Tuning a helical minibinder against a TrfB repressor domain protein

The target is a TrfB transcriptional repressor protein domain-containing protein from Acetobacteraceae, and the sequence used here may be just one domain of it. The site lies mainly along a helix near its C-terminus, where leucines and alanines are interspersed with charged residues.

Target sequence: MLWSIPSKGTKQPVRSEPVMNDTIIEEYASLVSQTVESRRRGRSLKAAIYEASRILGLTERRVRACLYREIRSVKVPEWLDVRARFASHLEAEARRHAAEADLLRARIEALRNEAA

The starting design is a 74-residue minibinder with two helices: MEETIKELKEIKKRIAETLVELAKMYDYYDKYGKSERDKRKKEEAKRLYNEFLPLYYESIEKIKELEKRLRMMQ

Folding the sequences together gives this model.
């Protein structure tokens, strides 16, 4: 019966360690940067950073680090949470677009019927 | 993400169709409109077109960015 410690050098560390892959880091920073850009309309960069931080559940410092590509790693739970929040943000924006399209259609119908 | 892209594409199409209808209304009242009411309808169609055109461009940009991200994930 073998009760010894596993052989050295045969096992990889750790499943929950921060992700250092440049592709994933760039995708993370890109998601954050897109959220900031979506809030730039008619606002200062500072205000857009604040809004993006609230949307994504990140500090303003973390958002700024993403914009300037200063991020060196991302923890898996943080990455998954930001992806989920970004997806929710996109759904909310789609709902807003749909509502505005509905309003436009209603205004056109009213304009057509003005002759009464 | 794929579902959101599909939804945004449908919304973009709805906005585009509505903008086309506004342009047709503008052209109609510009060509045939004689009353002050017709003149107001012409100007309102122009105003609505200009008001909602940015929403159309916003939908295009969002779809483009999401499609780029989807490709990067695959």
């Amino acid at each position: 019966m073998l009760w010894s410690i596993p052989s050295k050098g045969t096992k990889q560390p750790v499943r929950s360690e921060p992700v250092m892959n440049d592709t994933i880091i760039e995708e993370y920073a890109s998601l954050v940067s897109q959220t900031v850009e979506s809030r730039r309309r008619g606002r200062s960069l500072k205000a857009a950073i604040y809004e993006a931080s609230r949307i994504l559940g990140l500090t303003e410092r973390r958002v700024r680090a993403c914009l300037y590509r200063e991020i060196r790693s991302v923890k898996v739970p943080e990455w998954l949470d930001v992806r989920a929040r970004f997806a929710s943000h996109l759904e909310a924006e789609a709902r807003r677009h749909a509502a505005e399209a509905d309003l436009l259609r209603a205004r056109i119908e009213a304009l057509r019927n003005e002759a009464a | 993400m794929e579902e959101t892209i599909k939804e945004l594409k449908e919304i973009k199409k709805r906005i585009a169709e509505t903008l086309v209808e506004l342009a047709k209304m503008y052209d109609y009242y510009d060509k045939y409109g004689k009353s002050e009411r017709d003149k107001r309808k012409k100007e309102e169609a122009k105003r609505l077109y200009n008001e909602f055109l940015p929403l159309y461009y916003e939908s295009i940009e969002k779809i483009k960015e999401l499609e780029k991200r989807l490709r990067m994930m695959q």

Each round makes one mutation in the best design so far and compares the two. All structures and changes in binding are computed predictions, and none has been checked by experiment.

What does A45M do in the binder's second helix? It ranks lower, and the starting design stays. Ala45 only grazes the target's Leu111, and with methionine there the binder cannot be placed reliably. The longer side chain may lack room, though there is no dependable structure to show it.

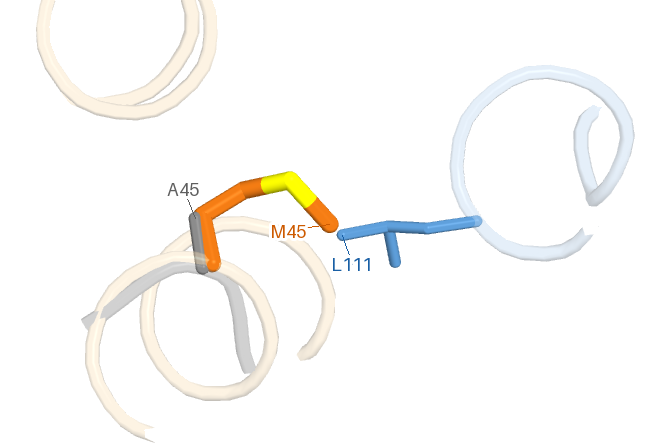
A45M beside target Leu111, with the variant laid onto the earlier pose, the old side chain in gray, the new one in orange and the target in blue. The close-ups each come from a single predicted structure, whose polar contacts are dashed; a bond that most other predictions lack is treated as absent in the text.

How does I11W fare in the first helix? The predicted effect is negative, so isoleucine stays. Ile11 rests against the target's Ala94, His97 and Ala98, whereas the tryptophan variant yields no trustworthy complex. A bulky double ring is probably hard to fit this close to the target helix.

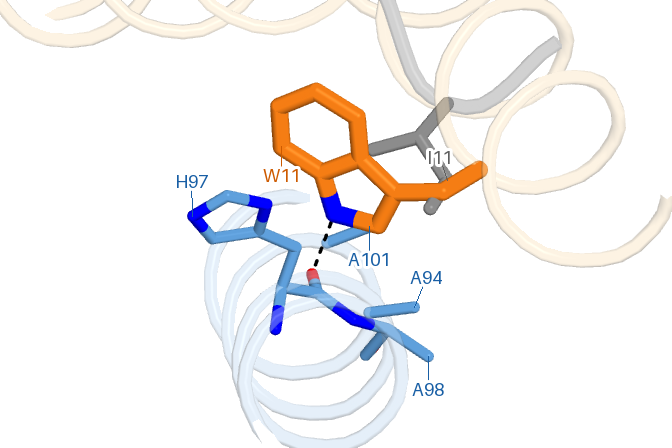
I11W with target Ala94, His97, Ala98 and Ala101.

What about I11E at the same position? This variant ranks far higher and becomes the best design so far. Glu11 trades isoleucine's packing for a salt bridge to the target's Arg105, although it also sits near the negatively charged Asp102.

Other contacts shift too. Binder Leu48 and Glu51 now pack against target Ile108 and Leu104 respectively, and binder Met1 gains a backbone hydrogen bond to Glu91. Among the losses is the salt bridge from binder Arg14 to target Asp102. The gain could therefore reflect how the whole binder settles as well as the new charge.

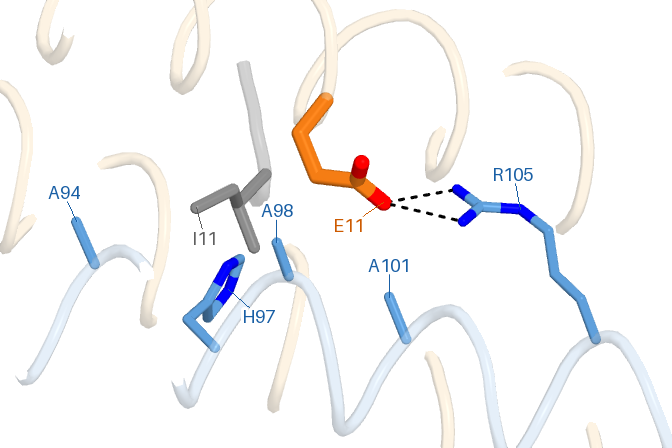
I11E with target Ala94, His97, Ala98, Ala101 and Arg105.

Where does E11T land? It ranks about level with glutamate, which is kept. Thr11 lies against the target's His97 and has no salt bridge to Arg105, but binder Thr18 now hydrogen bonds to that arginine and binder Arg14 pairs with Asp102 again. A negative charge at position 11 thus seems optional, as a small polar residue does about as well with different contacts around it.

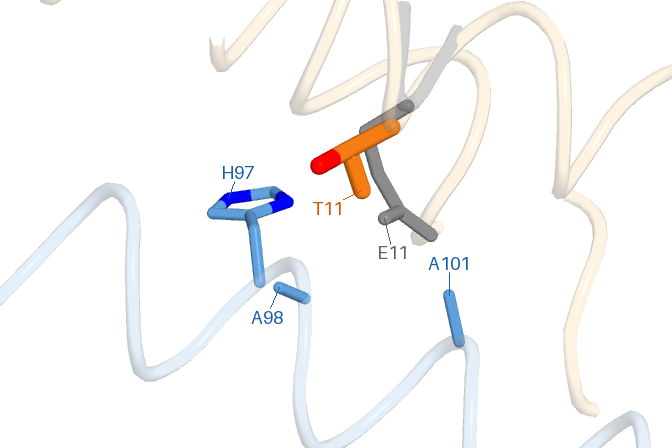
E11T with target His97, Ala98 and Ala101, the old binder laid onto the new pose.

And E11F? It ranks far worse and is dropped. The glutamate that paired with target Arg105 is gone, and no reliable binding arrangement emerges. Taken together, the variants suggest that position 11 prefers a modest polar side chain to a hydrophobic one and copes poorly with aromatic rings.

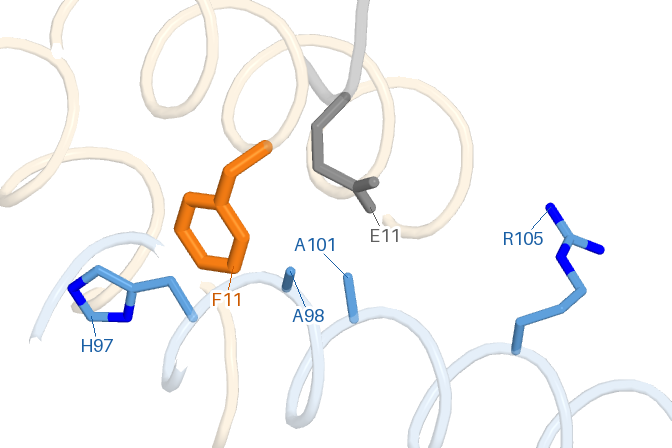
E11F with target His97, Ala98, Ala101 and Arg105.

What happens with E21Y, farther along the first helix? The ranking hardly moves, so Glu21 stays. Its salt bridge to the target's Arg112 gives way to tyrosine packing against Arg112 and Ile108. Arginine can partner either an acid or an aromatic ring, and here the two options appear to be worth about the same.

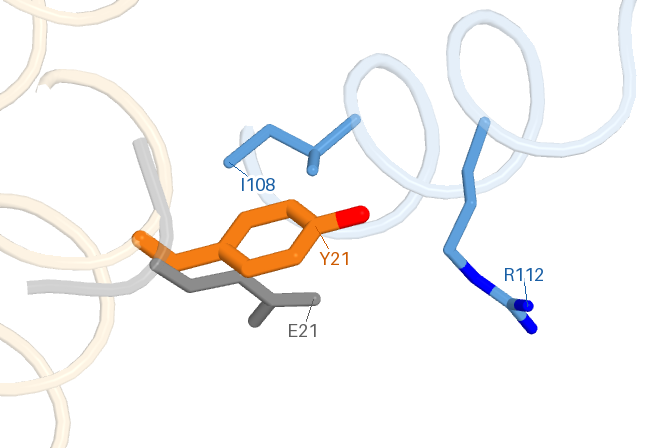
E21Y with target Ile108 and Arg112.

How does L55I play out in the middle of the second helix? The predicted effect is strongly negative, and leucine is retained. Leu55 nestles among the target's His97, Glu100, Ala101 and Leu104, with a backbone hydrogen bond to His97. With isoleucine, the binder finds no convincing position on the target. The two residues are the same size, but isoleucine branches closer to the backbone, so this spot probably depends on shape as well as hydrophobicity.

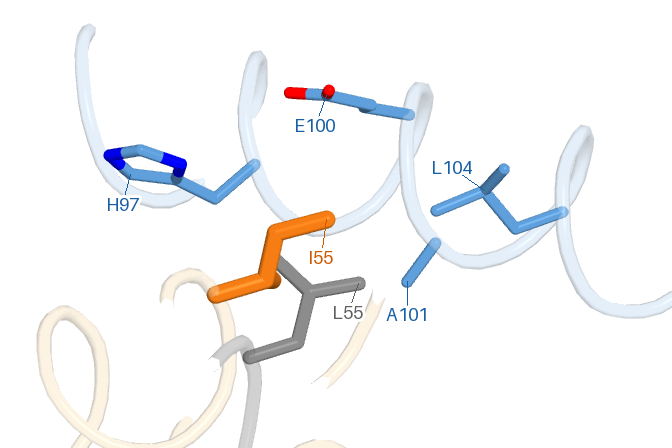
L55I with target His97, Glu100, Ala101 and Leu104.

What comes of K41S, early in the second helix? The effect is roughly neutral, and the mutation is not carried forward. Binder Lys41 lies against the target's Leu111 and Glu114 and hydrogen bonds to the Glu114 backbone, while the short serine only brushes Leu111. These lysine contacts at the edge of the site seem to contribute little.

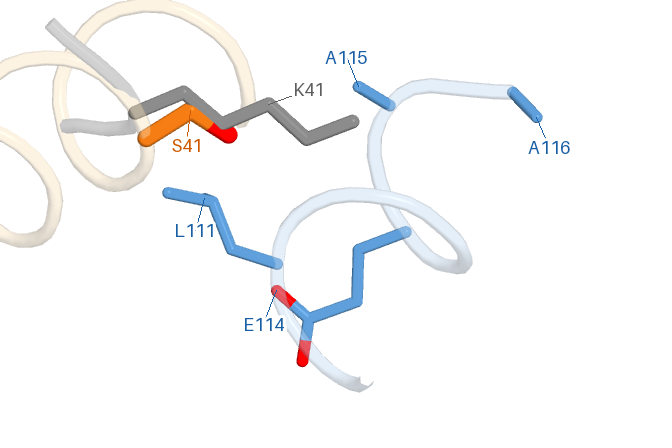
K41S with target Leu111, Glu114, Ala115 and Ala116.

How does L55K compare? It ranks lower, leaving Leu55 in place. Lysine still reaches the target's His97, Glu100 and Leu104 and even forms a salt bridge with Glu100. However, it loses leucine's contact with Ala101 and brings a positive charge near the target's Arg41. The salt bridge apparently cannot make up for the poorer fit and possible repulsion.

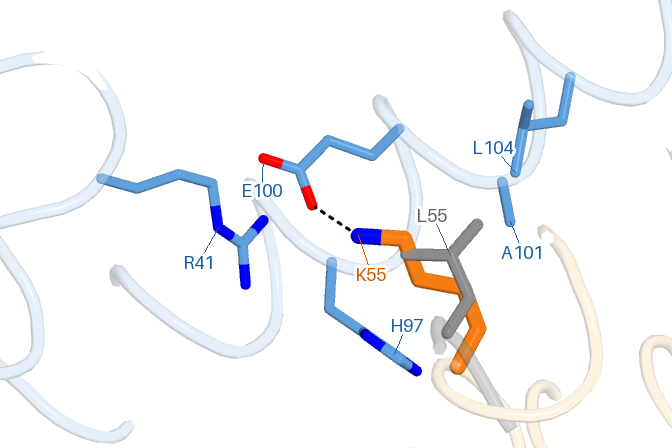
L55K with target Arg41, His97, Glu100, Ala101 and Leu104.

What does L66N do toward the end of the second helix? It ranks higher and joins I11E in the best design so far. Both leucine and asparagine pack against the target's Leu90, so the local contact does not explain the result. Elsewhere, binder Ser59 gains a hydrogen bond to target His97 and Glu58 settles against the same histidine, while the backbone hydrogen bonds from binder Met1 and Leu55 disappear. The smaller, polar residue may let the helix sit a little differently.

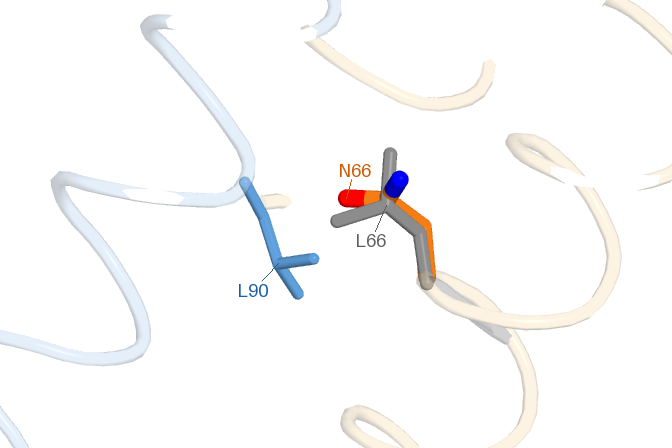
L66N with target Leu90, the old binder laid onto the new pose.

What is the effect of E61T? The design ranks about the same, and Glu61 is kept. The glutamate makes only glancing contact with the target's Arg41, and threonine has no consistent partner on the target. That fits a position at the margin of the interface, with little to gain or lose.

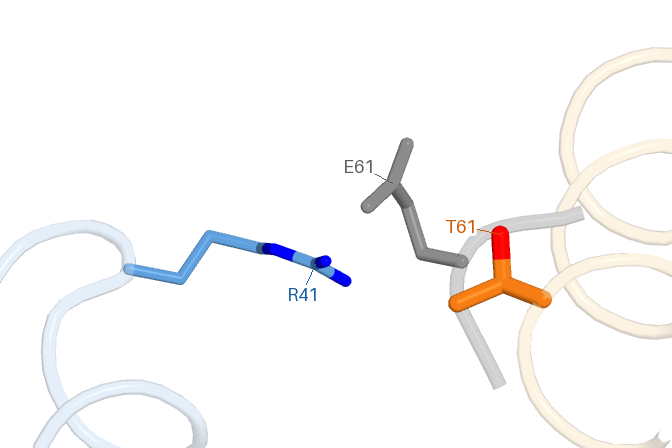
E61T with target Arg41.

How does N66F turn out? It ranks worse, so asparagine remains. Phenylalanine keeps the contact with target Leu90 and extends to Glu91 and Ala94, but the hydrogen bond from binder Ser59 to target His97 is lost. That bond appears with asparagine at position 66 and with neither leucine nor phenylalanine, which hints that larger hydrophobic residues here hold the helix in a less favorable position. Touching more of the target does not by itself improve a design.

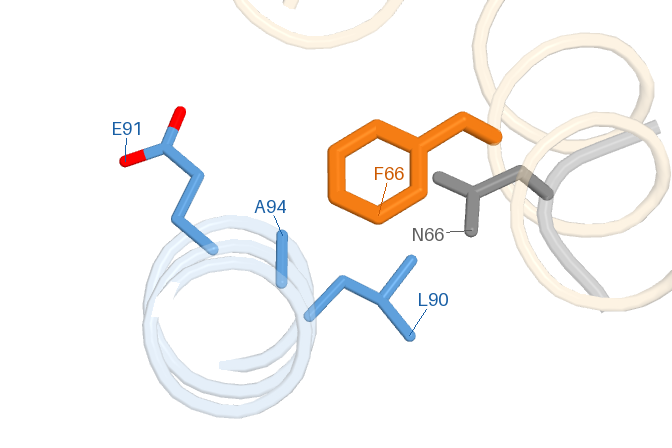
N66F with target Leu90, Glu91 and Ala94.

What about R69F, one helical turn farther on? The predicted effect is positive, and the mutation is carried forward with I11E + L66N. Arg69 lies against the target's Phe86, Ala87 and Leu90. Phenylalanine keeps those partners and adds Leu31 from another target helix, while binder Glu11 picks up a contact with Ala101. The patch around position 69 is nonpolar, so an aromatic ring plausibly suits it better than a flexible side chain whose charged tip prefers water.

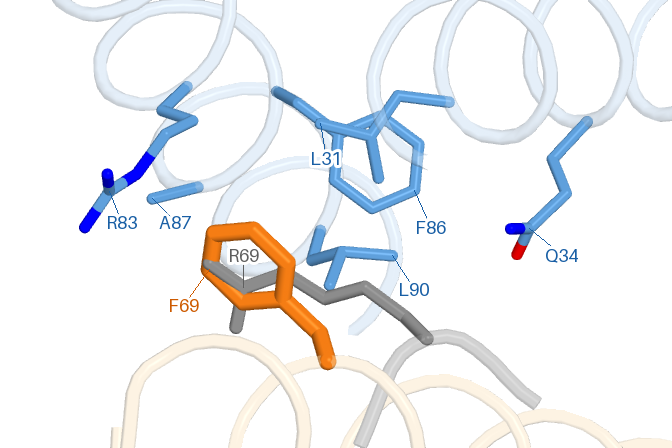
R69F with target Leu31, Gln34, Arg83, Phe86, Ala87 and Leu90.

Where does L22F fall, back in the first helix? It ranks much like the best design so far, which keeps Leu22. Leucine contacts the target's Ile108, and phenylalanine spreads to Leu104 and Leu111 as well. Binder Thr18, Glu21 and Met25 gain contact with Ile108, but Leu48 and Phe52 on the second helix lose theirs. The ring seems to redistribute packing between the binder's helices with no net benefit.

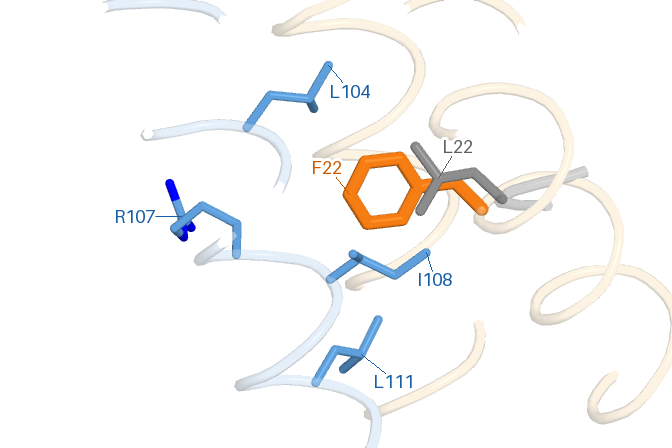
L22F with target Leu104, Arg107, Ile108 and Leu111.

What follows from E58T? The ranking is essentially unchanged, and Glu58 stays. The glutamate forms a salt bridge with the target's Arg96 but also sits near the acidic Glu93 and Glu100. Threonine gives up attraction and repulsion alike while still touching target His97, so the changes may simply cancel.

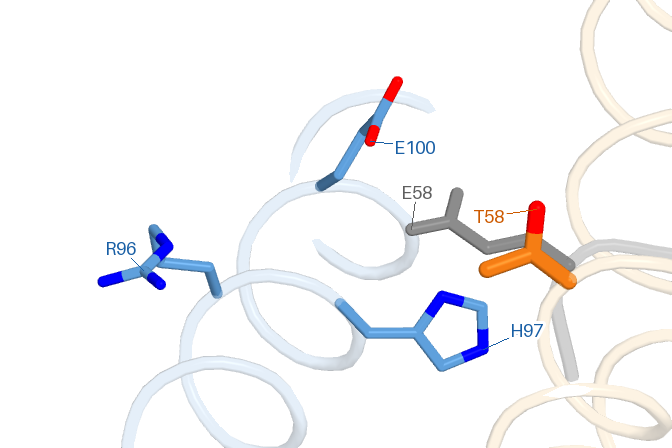
E58T with target Arg96, His97 and Glu100.

How does E51D fare? Its predicted effect is neutral, and it is not adopted. Aspartate, like glutamate, rests against the target's Leu104 and forms a salt bridge with Arg107. The long, flexible arginine can presumably accommodate an acid that is one carbon shorter.

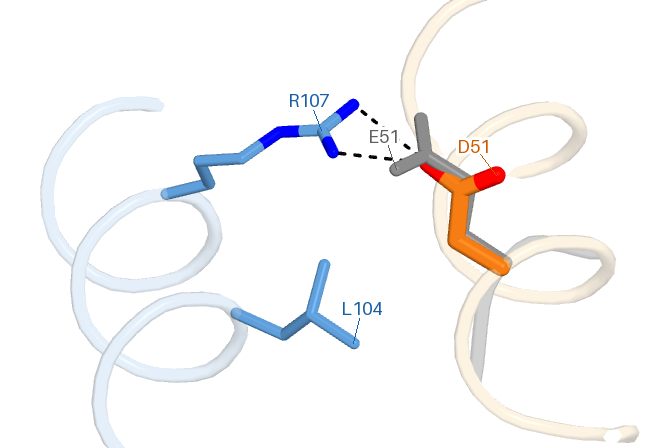
E51D with target Leu104 and Arg107.

What does E58D bring? It ranks about even, so glutamate is retained. Aspartate stays against the target's His97 and adds a hydrogen bond to it, while losing both the salt bridge to Arg96 and the close approach to Glu93 and Glu100. As with threonine, favorable and unfavorable charge contacts vanish together, which may be why the ranking holds.

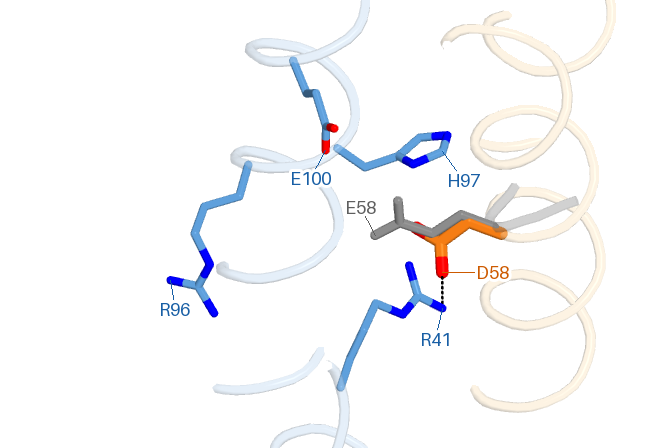
E58D with target Arg41, Arg96, His97 and Glu100.

What happens with I15E in the first helix? The ranking shows no clear change, and Ile15 stays. Isoleucine packs against the target's Ala101, whereas glutamate contacts His97 and hydrogen bonds to it. Binder Glu58 also gains a hydrogen bond to that histidine as Ser59 loses its own, and binder Thr18 bonds to target Arg105. One polar network appears to substitute for another.

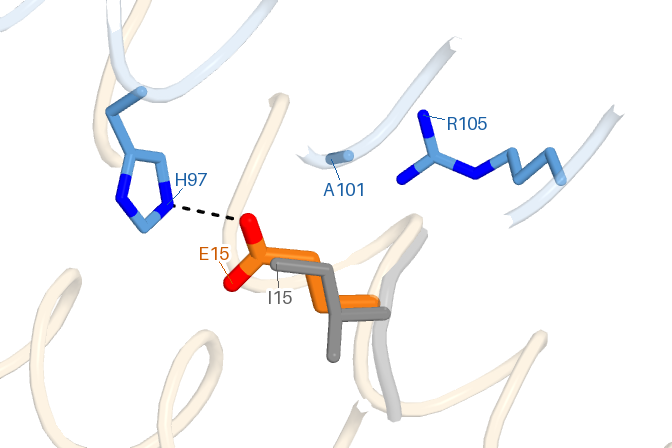
I15E with target His97, Ala101 and Arg105.

The best design overall carries I11E + L66N + R69F. It ranks far higher than the start, and its interface is predicted with confidence.

Final sequence: MEETIKELKEEKKRIAETLVELAKMYDYYDKYGKSERDKRKKEEAKRLYNEFLPLYYESIEKIKENEKFLRMMQ

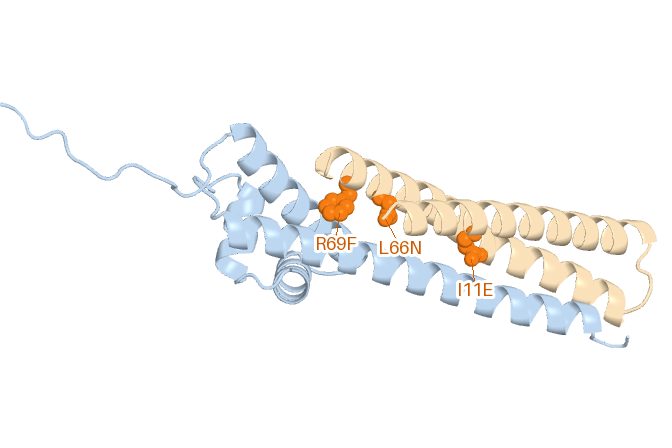
The whole final complex, with the target in pale blue, the binder in pale orange and the side chains of I11E + L66N + R69F as orange spheres.

For this target, the predictions favor a binder that lays well-fitted hydrophobic side chains along the C-terminal helix. At the center, binder Leu55 meets target His97, Glu100 and Ala101, and leucine is preferred there to both isoleucine and lysine. Binder Phe52, Leu48 and Leu22 continue the strip toward target Ile108, although only Leu22 is varied here. In the other direction, phenylalanine is favored over arginine at binder position 69, against target Leu31, Phe86, Ala87 and Leu90.

Polar residues are favored at binder position 11, where glutamate or threonine serves, and at position 66, where asparagine does best of those tried. Binder acids at 21, 44 and 51 pair with target Arg112 and Arg107, though tyrosine at 21 and aspartate at 51 rank about as well. Binder positions 15, 22, 41, 58 and 61 also tolerate the replacements tried.

The predictions argue against aromatic rings at binder position 11, methionine at 45, isoleucine or lysine at 55, and large hydrophobic residues at 66. They favor choosing each side chain for its surroundings, since the same phenylalanine ranks lower at position 66 and higher one turn away, on the nonpolar patch facing position 69.